Fitting a nanobody to the helical face of an Hpt domain

A binder at this site has to cover aromatic and aliphatic side chains, follow a helix made shallow by glycine and alanine, and accommodate the charged and polar groups around them. The target is an Hpt domain-containing protein from Phenylobacterium, and the binder is a nanobody. Nothing here has been measured: every structure and outcome is a prediction.

Target sequence: MSETSNSSGKTVDFAYLERFAAGDRGVVREVLELFLQQAAIWAPQLEGAPTGWRDVAHTIKGAARGVGAGVLGDLCEAAETEGETALPAMQQGLDRAVAEIEAYLAQA

Starting nanobody: QWQLVESGGGLVQAGGSLRLSCTASGFTFDTALVGWYRQTAGNEREWVAFIFFDGSTRYADSVKGRFTISRDNAKNTVYLQMNSLKPEDTAVYYCATPEYSDEYESSWGQGTPVTVSS

Predicted structure:
């Protein structure tokens, strides 16, 4: 399994988000910081697949697609439709997106 | 496959109000990041407001206190209530949402023109 991929291997499409924001780095930063703030709330809500985890997955799906994290969005959709067996992959996808966003914001 | 349709623009006197609508078809808006932008001839699009998945909102300084973005998930629609309009608010207004699936994909609607006179 590949440990790294080329620049297209990231799960968050920051270039697209920057174009969506019309080059306004302040908007990009605010969107990503809001995502990080919410991810800290969502992550514990998924542990142990508690009642209502699908509603959390639905919320993460929209947020992920909204910030350009399409891979995470697809993982959330899979968890919504396939159920608990897909939840660990969604959780790993969330952690990966958070790490990528943190790295992006640190470079600014 | 999916599209955004803006409506509600028009001609209004300074100090007046308009409500713009952005309705999605082909996908569900209910947790999407949605933004309103505006553009004058010869310029880049300028960010105006956005509404995030949790209902939180952000506004450009030039419209803060005058414009309100909101979402009605039952109608798959996002609104921009524009109050105390000024001539400098004259522009074509667009709504947009990011897409994850392609490197190049326009999520922009056709736009709705707003003209604020004197």
């Amino acid at each position: 399994m590949s440990e790294t991929s080329n620049s297209s291997g990231k799960t968050v499409d920051f270039a697209y988000l920057e174009r969506f924001a019309a080059g306004d780095r302040g908007v990009v930063r605010e969107v990503l910081e809001l995502f990080l703030q919410q991810a800290a709330i969502w992550a514990p809500q998924l542990e142990g697949a508690p009642t209502g985890w699908r509603d959390v997955a639905h919320t993460i799906k929209g947020a992920a697609r909204g910030v350009g994290a399409g891979v995470l969005g697809d993982l959330c959709e899979a968890a919504e439709t396939e159920g608990e067996t897909a939840l660990p992959a969604m959780q790993q996808g969330l952690d990966r997106a958070v790490a990528e966003i943190e790295a992006y914001l640190a470079q600014a | 496959q999916w599209q955004l349709v803006e409506s509600g623009g028009g001609l209004v006197q300074a100090g007046g109000s308009l409500r713009l609508s952005c309705t999605a078809s082909g996908f569900t808006f209910d947790t999407a990041l949605v933004g309103w932008y505006r553009q004058t001839a010869g310029n880049e699009r300028e960010w105006v407001a956005f509404i995030f998945f949790d209902g939180s909102t952000r506004y450009a300084d030039s419209v803060k206190g005058r414009f309100t973005i909101s979402r009605d998930n039952a109608k798959n629609t996002v609104y921009l209530q524009m109050n105390s309009l000024k001539p400098e608010d004259t522009a074509v207004y667009y709504c947009a949402t990011p897409e994850y699936s392609d490197e190049y994909e326009s999520s922009w609607g056709q736009g709705t023109p707003v003209t604020v006179s004197s």

Numbering is sequential along each chain and follows no antibody scheme. At the start, the binder's CDR1 meets target F20, H58 and G62, the phenylalanines of CDR2 cover a patch around target V31, L34 and W42, and CDR3 lies by target Y16, R19 and R65. Framework residues Y37 and W47 reach target F20 and V27, respectively. Each mutant is made from the running best and compared with it, and its changes carry forward only if it improves on that design.

Consider T31D+F53L, which is predicted to worsen binding. Binder T31 originally rests on target T59 and hydrogen-bonds to the backbone of target G62, while binder F53 covers target Q38, W42 and A63. The mutant cannot be placed reliably, so the added charge and the lost ring are only possible causes.

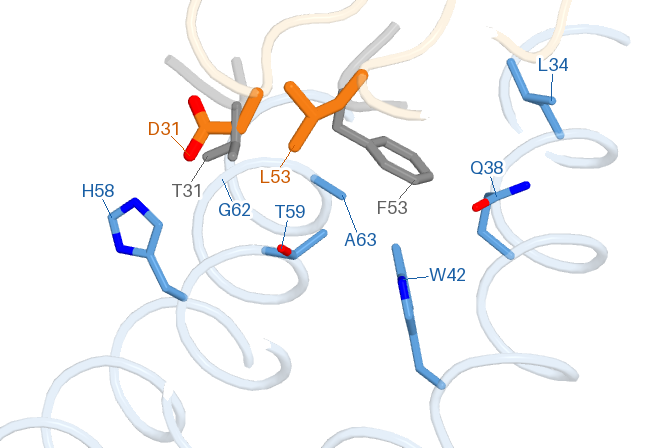
T31D+F53L near target Q38, W42, T59 and G62, with old side chains gray, new ones orange and target residues blue. These views use one predicted model apiece and draw its polar contacts as dashes; the text counts only contacts that most of the models share.

The computed verdict on D30L+T31Q is essentially unchanged binding. Leucine gives up the hydrogen bond from binder D30 to target H58, and glutamine only grazes target G62, where threonine bonded to the backbone. Those bonds seem dispensable in this setting.

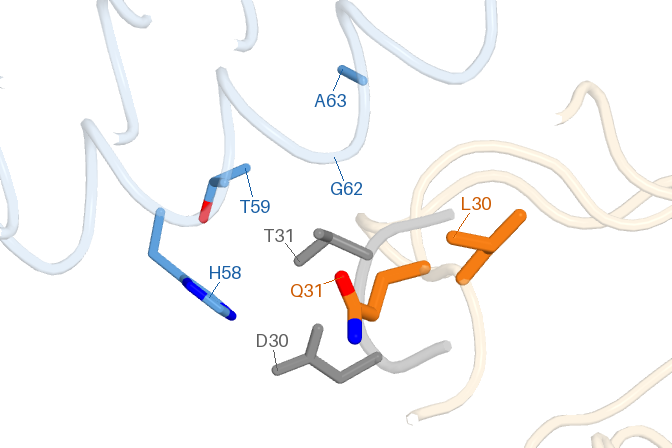
D30L+T31Q beside target H58, T59, G62 and A63.

With T31V+Y100P, the binder is expected to grip the target about as well as before. Valine lacks the threonine hydroxyl and just brushes target G62. Proline exchanges the tyrosine's packing against target R65 and G70 for a light touch on target Y16. The bond to target H58 also disappears, and the contacts do not explain why these losses are tolerated.

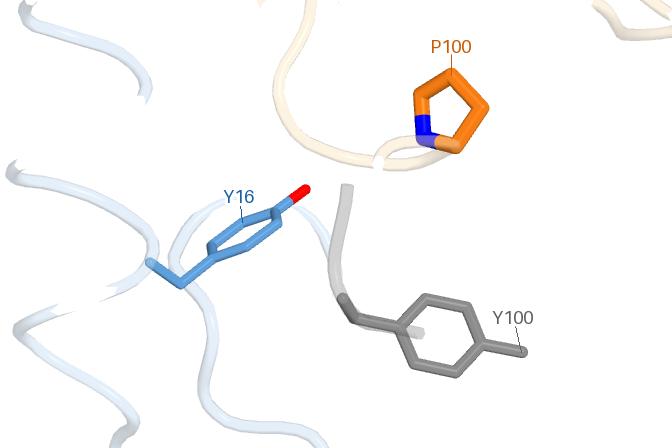
Y100P near target Y16, with the old binder laid onto the new pose.

In terms of predicted binding, R58K+Y100P is neither a gain nor a loss. Lysine preserves the arginine's salt bridge to target E30, though not its contact with target L34, and proline skims target Y16 and R65. The ring of binder Y100 again appears expendable.

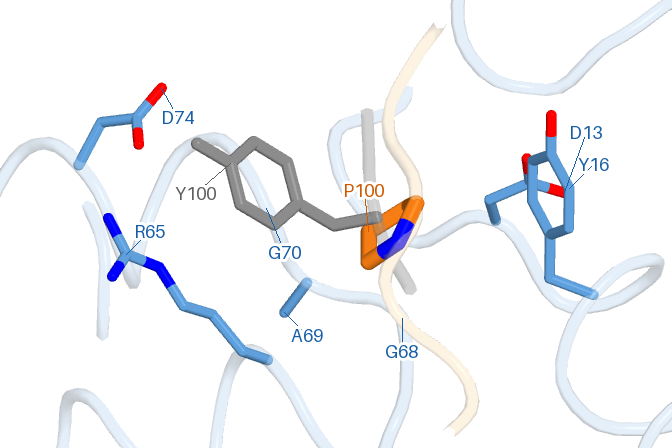
Y100P among target Y16, R65, G68 and G70.

With F53W+S106I installed, the nanobody is predicted to be a superior binder, and it becomes the running best. Where phenylalanine lay against target Q38, W42 and A63, tryptophan reaches target V31, L34, F35, A63, G66 and V67 and hydrogen-bonds to target Q38. Isoleucine replaces a serine that had no lasting partner and settles against target Y16, R19 and F20. Both changes plausibly bury more nonpolar surface, and their shares cannot be separated.

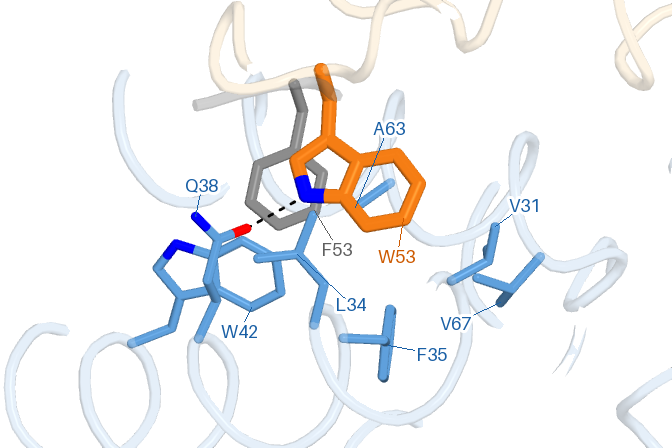
F53W among target V31, L34, F35, Q38, W42, A63 and V67.

In this model, T31G+Y104N appears to leave the binder worse at binding the target. Glycine loses the threonine's contact with target T59 and only brushes target G62 and A63. Asparagine replaces the tyrosine's packing against target D13 with a hydrogen bond, and adds a backbone bond to target R19. These bonds may not repay the lost packing or the flexibility of glycine.

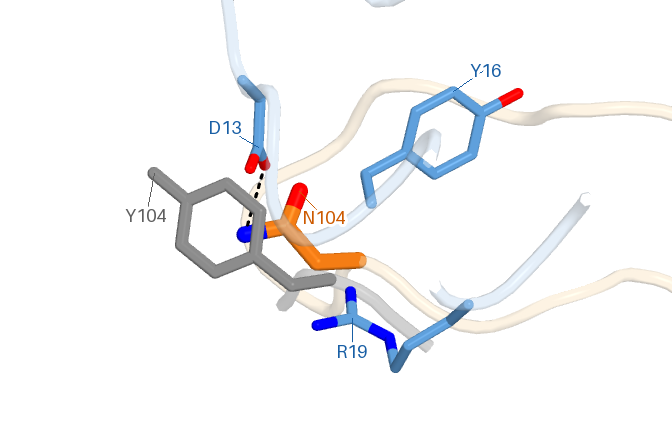
Y104N beside target D13, Y16 and R19.

Consider L33M+Y104N, which tends to leave modelled binding alone. Methionine keeps the leucine's contacts with target F20 and G66 and extends to target V31, while asparagine again bonds to target D13. The changes could each be neutral or could cancel, and neither is kept.

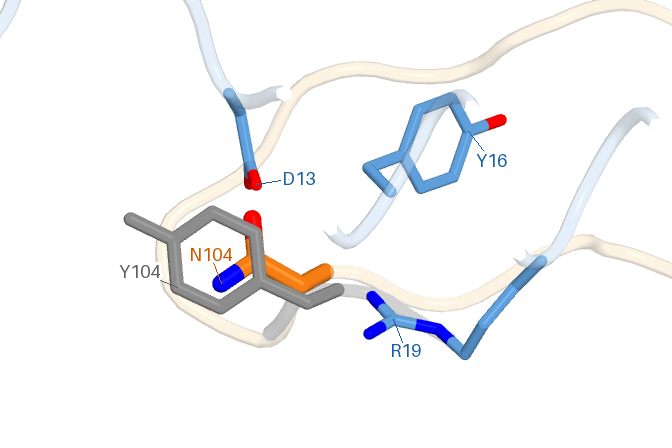
Y104N with target D13, Y16 and R19.

The predicted verdict on D30S+D54T is reduced binding. In the running best, binder D30 hydrogen-bonds to target H58 and binder D54 to target Q38. Short, neutral hydroxyl side chains may substitute poorly for these carboxylates, but the mutant has no dependable arrangement on the target to confirm this.

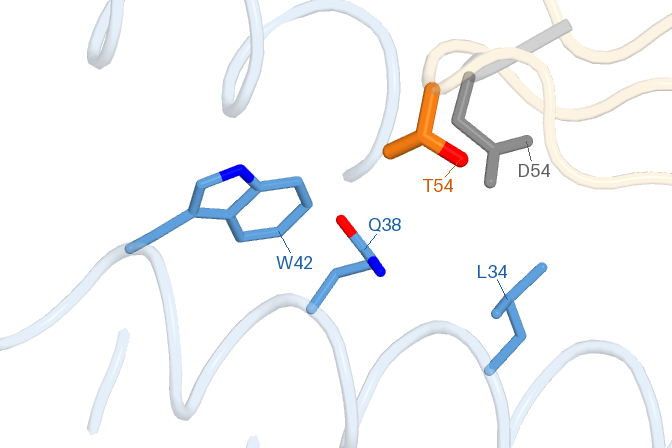
D54T near target L34, Q38 and W42.

With R58K+E103P, the binder is computed to grip the target better, and both changes carry forward. The contacts offer little explanation. Lysine only grazes target E30, where arginine made a salt bridge, and binder position 103 has no stable contact before or after. Binder W53 meanwhile trades target V31 for target W42. Proline might help by stiffening CDR3, although its effect is not isolated.

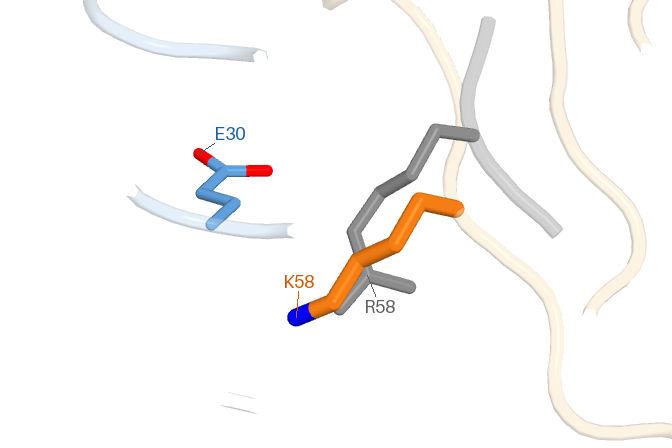
R58K beside target E30.

In terms of predicted binding, L33M+Y100P+Y104V is a large improvement over the running best, which it replaces. Methionine again adds target V31, and proline maintains the tyrosine's contact with target R65. Valine lies against target Y16 and G68, whereas binder Y104 engaged target D13, R19 and G70. Binder W47 also gains a hydrogen bond to target D24. Since L33M and Y100P earlier appeared in neutral mutants, a snug fit of the compact valine is an attractive explanation, but the gain may need the combination.

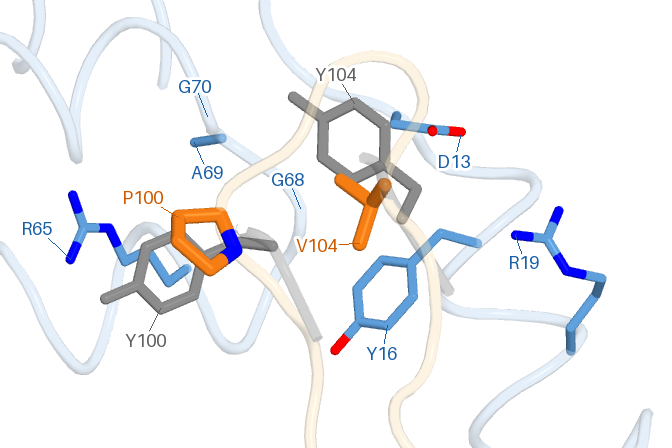
Y100P and Y104V among target D13, Y16, R19, R65 and G68.

With D30S+T97L installed, the nanobody is expected to be a far inferior binder. Serine loses the aspartate's hydrogen bond to target H58, while binder position 97 remains at the fringe of target F20. Binder P100 also leaves target R65, and binder V104 leaves target Y16 and G68. Because losing the histidine bond was tolerated earlier, the disturbance of CDR3 may matter more.

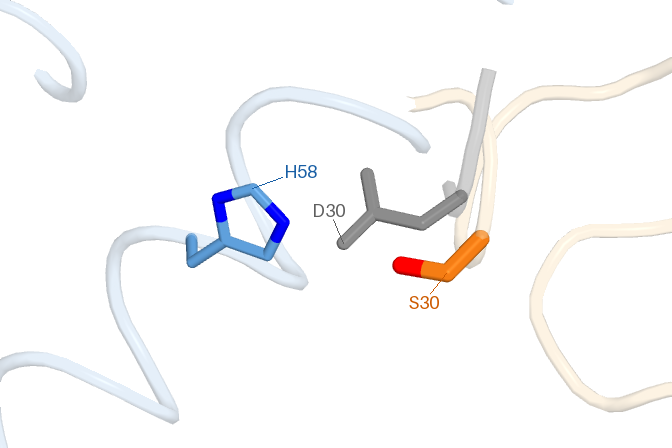
D30S beside target H58.

In this model, F52T+W53Y+V104F appears to leave the binder much worse at binding. Beforehand, binder F52 and W53 both cover target V31 and L34, and binder V104 fits against target Y16 and G68. No trustworthy placement emerges for the mutant. Shrinking both CDR2 side chains may uncover the hydrophobic patch, and phenylalanine may fit poorly in the valine's place.

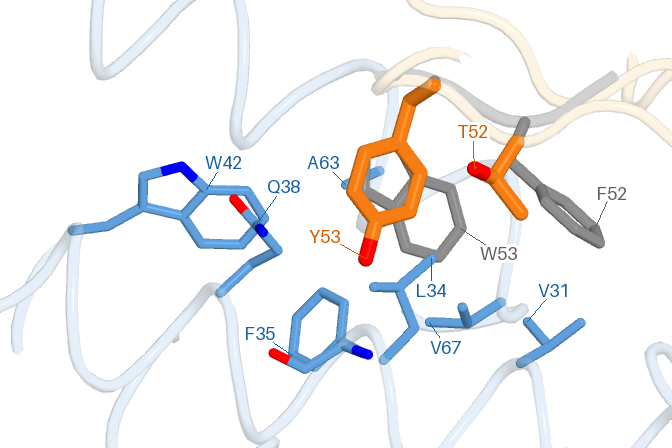
F52T and W53Y near target V31, L34, F35, Q38 and W42.

Consider M33R+K58R+V104N, which is predicted to worsen binding greatly. Its position on the target is uncertain. Arginine brings charge to where binder M33 meets target F20, V31 and G66, and asparagine makes the valine's position by target Y16 polar. Either seems a likelier cause than K58R, which restores an earlier salt-bridge partner of target E30.

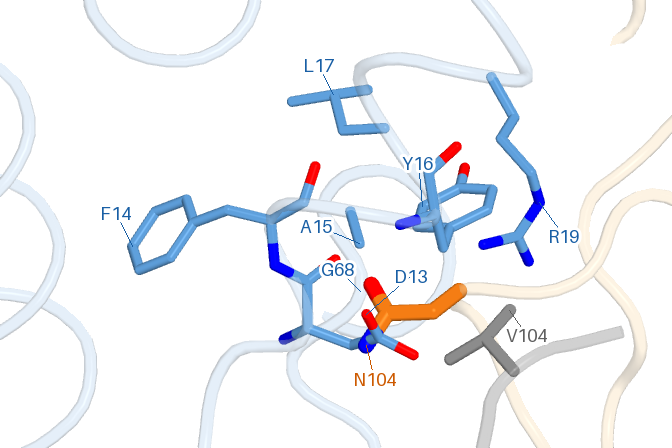
V104N near target D13, Y16, R19 and G68, with the mutant laid onto the earlier design's pose.

The computed verdict on T31A+M33F+P98S is sharply reduced binding. Alanine, like threonine, makes only glancing contacts, and phenylalanine retains the methionine's partners. Serine keeps target Y16 but loses the proline's hold on target F20 and R65. Elsewhere, binder D30 leaves target H58 and binder W53 leaves target V31. A looser CDR3 or crowding by the new ring could be responsible.

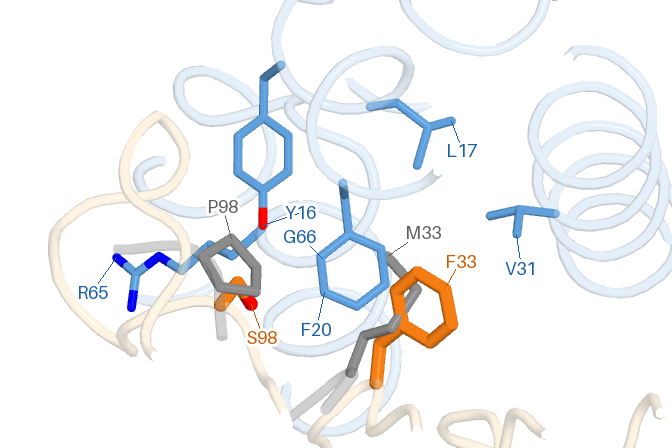
M33F and P98S among target Y16, F20, V31, R65 and G66.

With F50M+W53S, the binder is expected to grip the target far worse. The changes remove the ring of binder F50 from target F20 and V27, and the indole of binder W53 from the patch around target F35, W42 and V67. Serine is presumably too small and polar to fill that space, though the new contacts cannot be assigned with confidence.

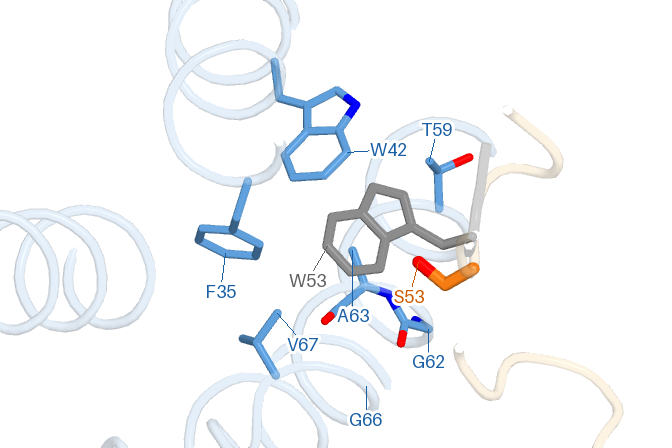
W53S near target F35, W42, A63 and V67.

In terms of modelled binding, F50R+V104Y is a long step backward from the running best. No reliable complex is obtained. Burying arginine where binder F50 met target F20 and V27 would probably be costly, and tyrosine undoes the valine's fit at target Y16 and G68.

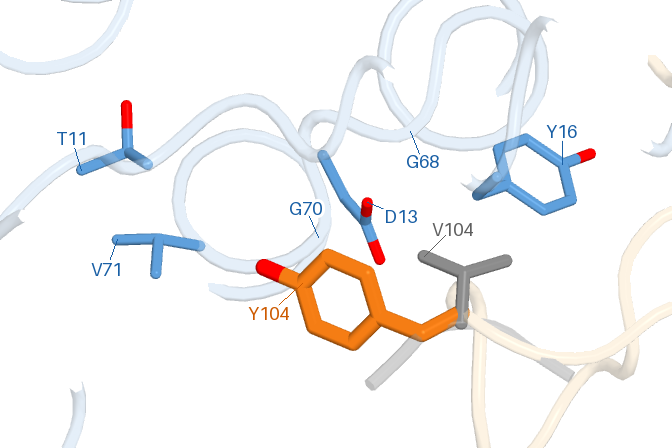
V104Y near target D13, Y16, G68 and G70.

With V104L+I106D installed, the nanobody is predicted to be a much poorer binder. Leucine stays on target Y16 but exchanges target G68 for target R19. Aspartate loses the isoleucine's packing against target Y16, R19 and F20, and forms no lasting salt bridge with that arginine. New contacts elsewhere in CDR3 do not compensate, suggesting that this surface prefers nonpolar cover.

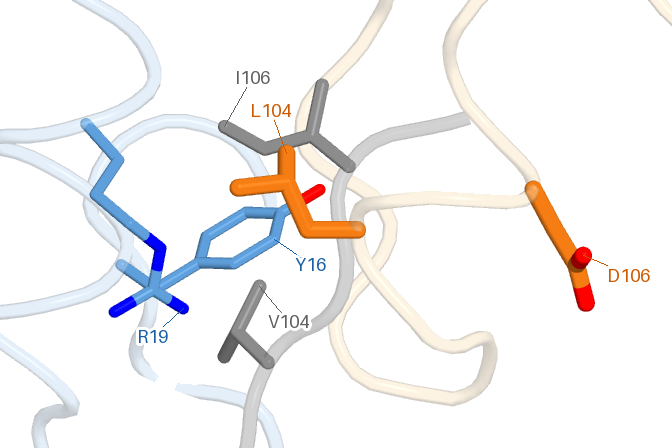
V104L+I106D beside target Y16 and R19, with the old binder laid onto the new pose.

In this model, G35A+V104L appears to leave the binder far worse at binding. Alanine presses against target F20, which glycine hardly reached. Leucine abandons target Y16 and G68 for target D13 and a backbone hydrogen bond to target R19. Each change adds just one carbon, so this region may have little room to spare.

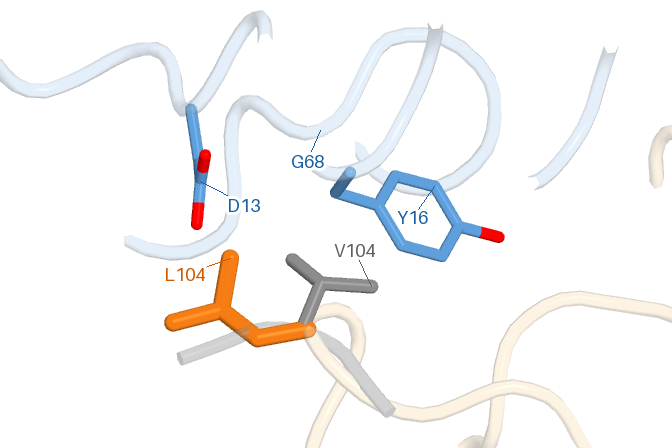
V104L with target D13, Y16 and G68.

Consider D30N+T31R, which is expected to weaken binding severely. Asparagine removes the charge from the binder's partner for target H58, and arginine replaces a threonine lying lightly over target T59, G62 and A63. A long cation may suit this shallow surface poorly, but the mutant's placement is too uncertain to say.

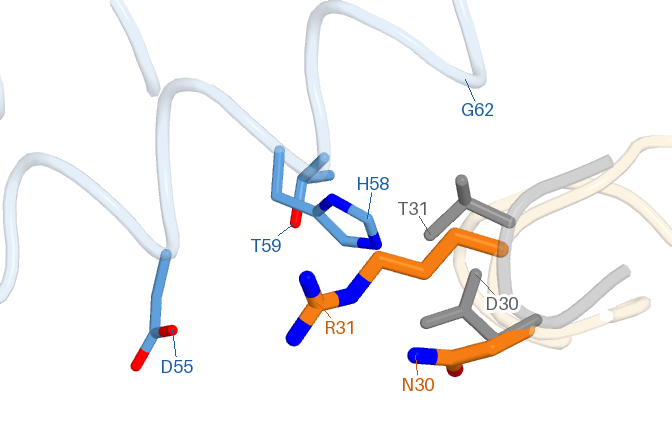
D30N+T31R near target D55, H58, T59 and G62.

The best design overall carries L33M+F53W+R58K+Y100P+E103P+Y104V+S106I. It is predicted to bind far better than the starting nanobody, and its interface is modelled with confidence.

Final sequence: QWQLVESGGGLVQAGGSLRLSCTASGFTFDTAMVGWYRQTAGNEREWVAFIFWDGSTKYADSVKGRFTISRDNAKNTVYLQMNSLKPEDTAVYYCATPEPSDPVEISWGQGTPVTVSS

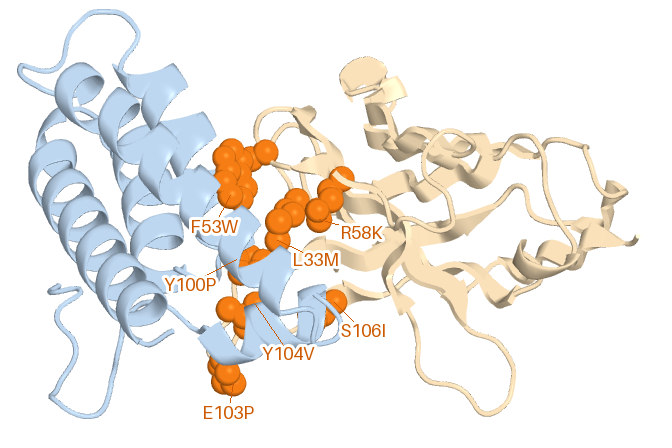
The whole final complex, with the target pale blue, the binder pale orange and side chains that differ from the start as orange spheres.

The predictions favor a broad hydrophobic face with a polar rim. In CDR2, they favor phenylalanines at binder positions 50 and 52 and a tryptophan at 53, which spans target V31, L34, F35, W42, A63 and V67 while bonding to target Q38. Around target Y16 and F20, they favor closely fitted nonpolar residues, namely binder M33, P98, V104 and I106, with prolines accepted at binder positions 100 and 103. At the rim, binder D30, D54 and K58 pair with target H58, Q38 and E30, respectively, and framework Y37 and W47 hydrogen-bond to the backbone of target F20 and to target D24.

Because changes always come in groups, preferences at single positions remain inferences. Within that limit, the predictions argue against shrinking the CDR2 aromatics, placing charge at binder positions 31, 33, 50 or 106, and replacing binder V104 with anything larger or more polar.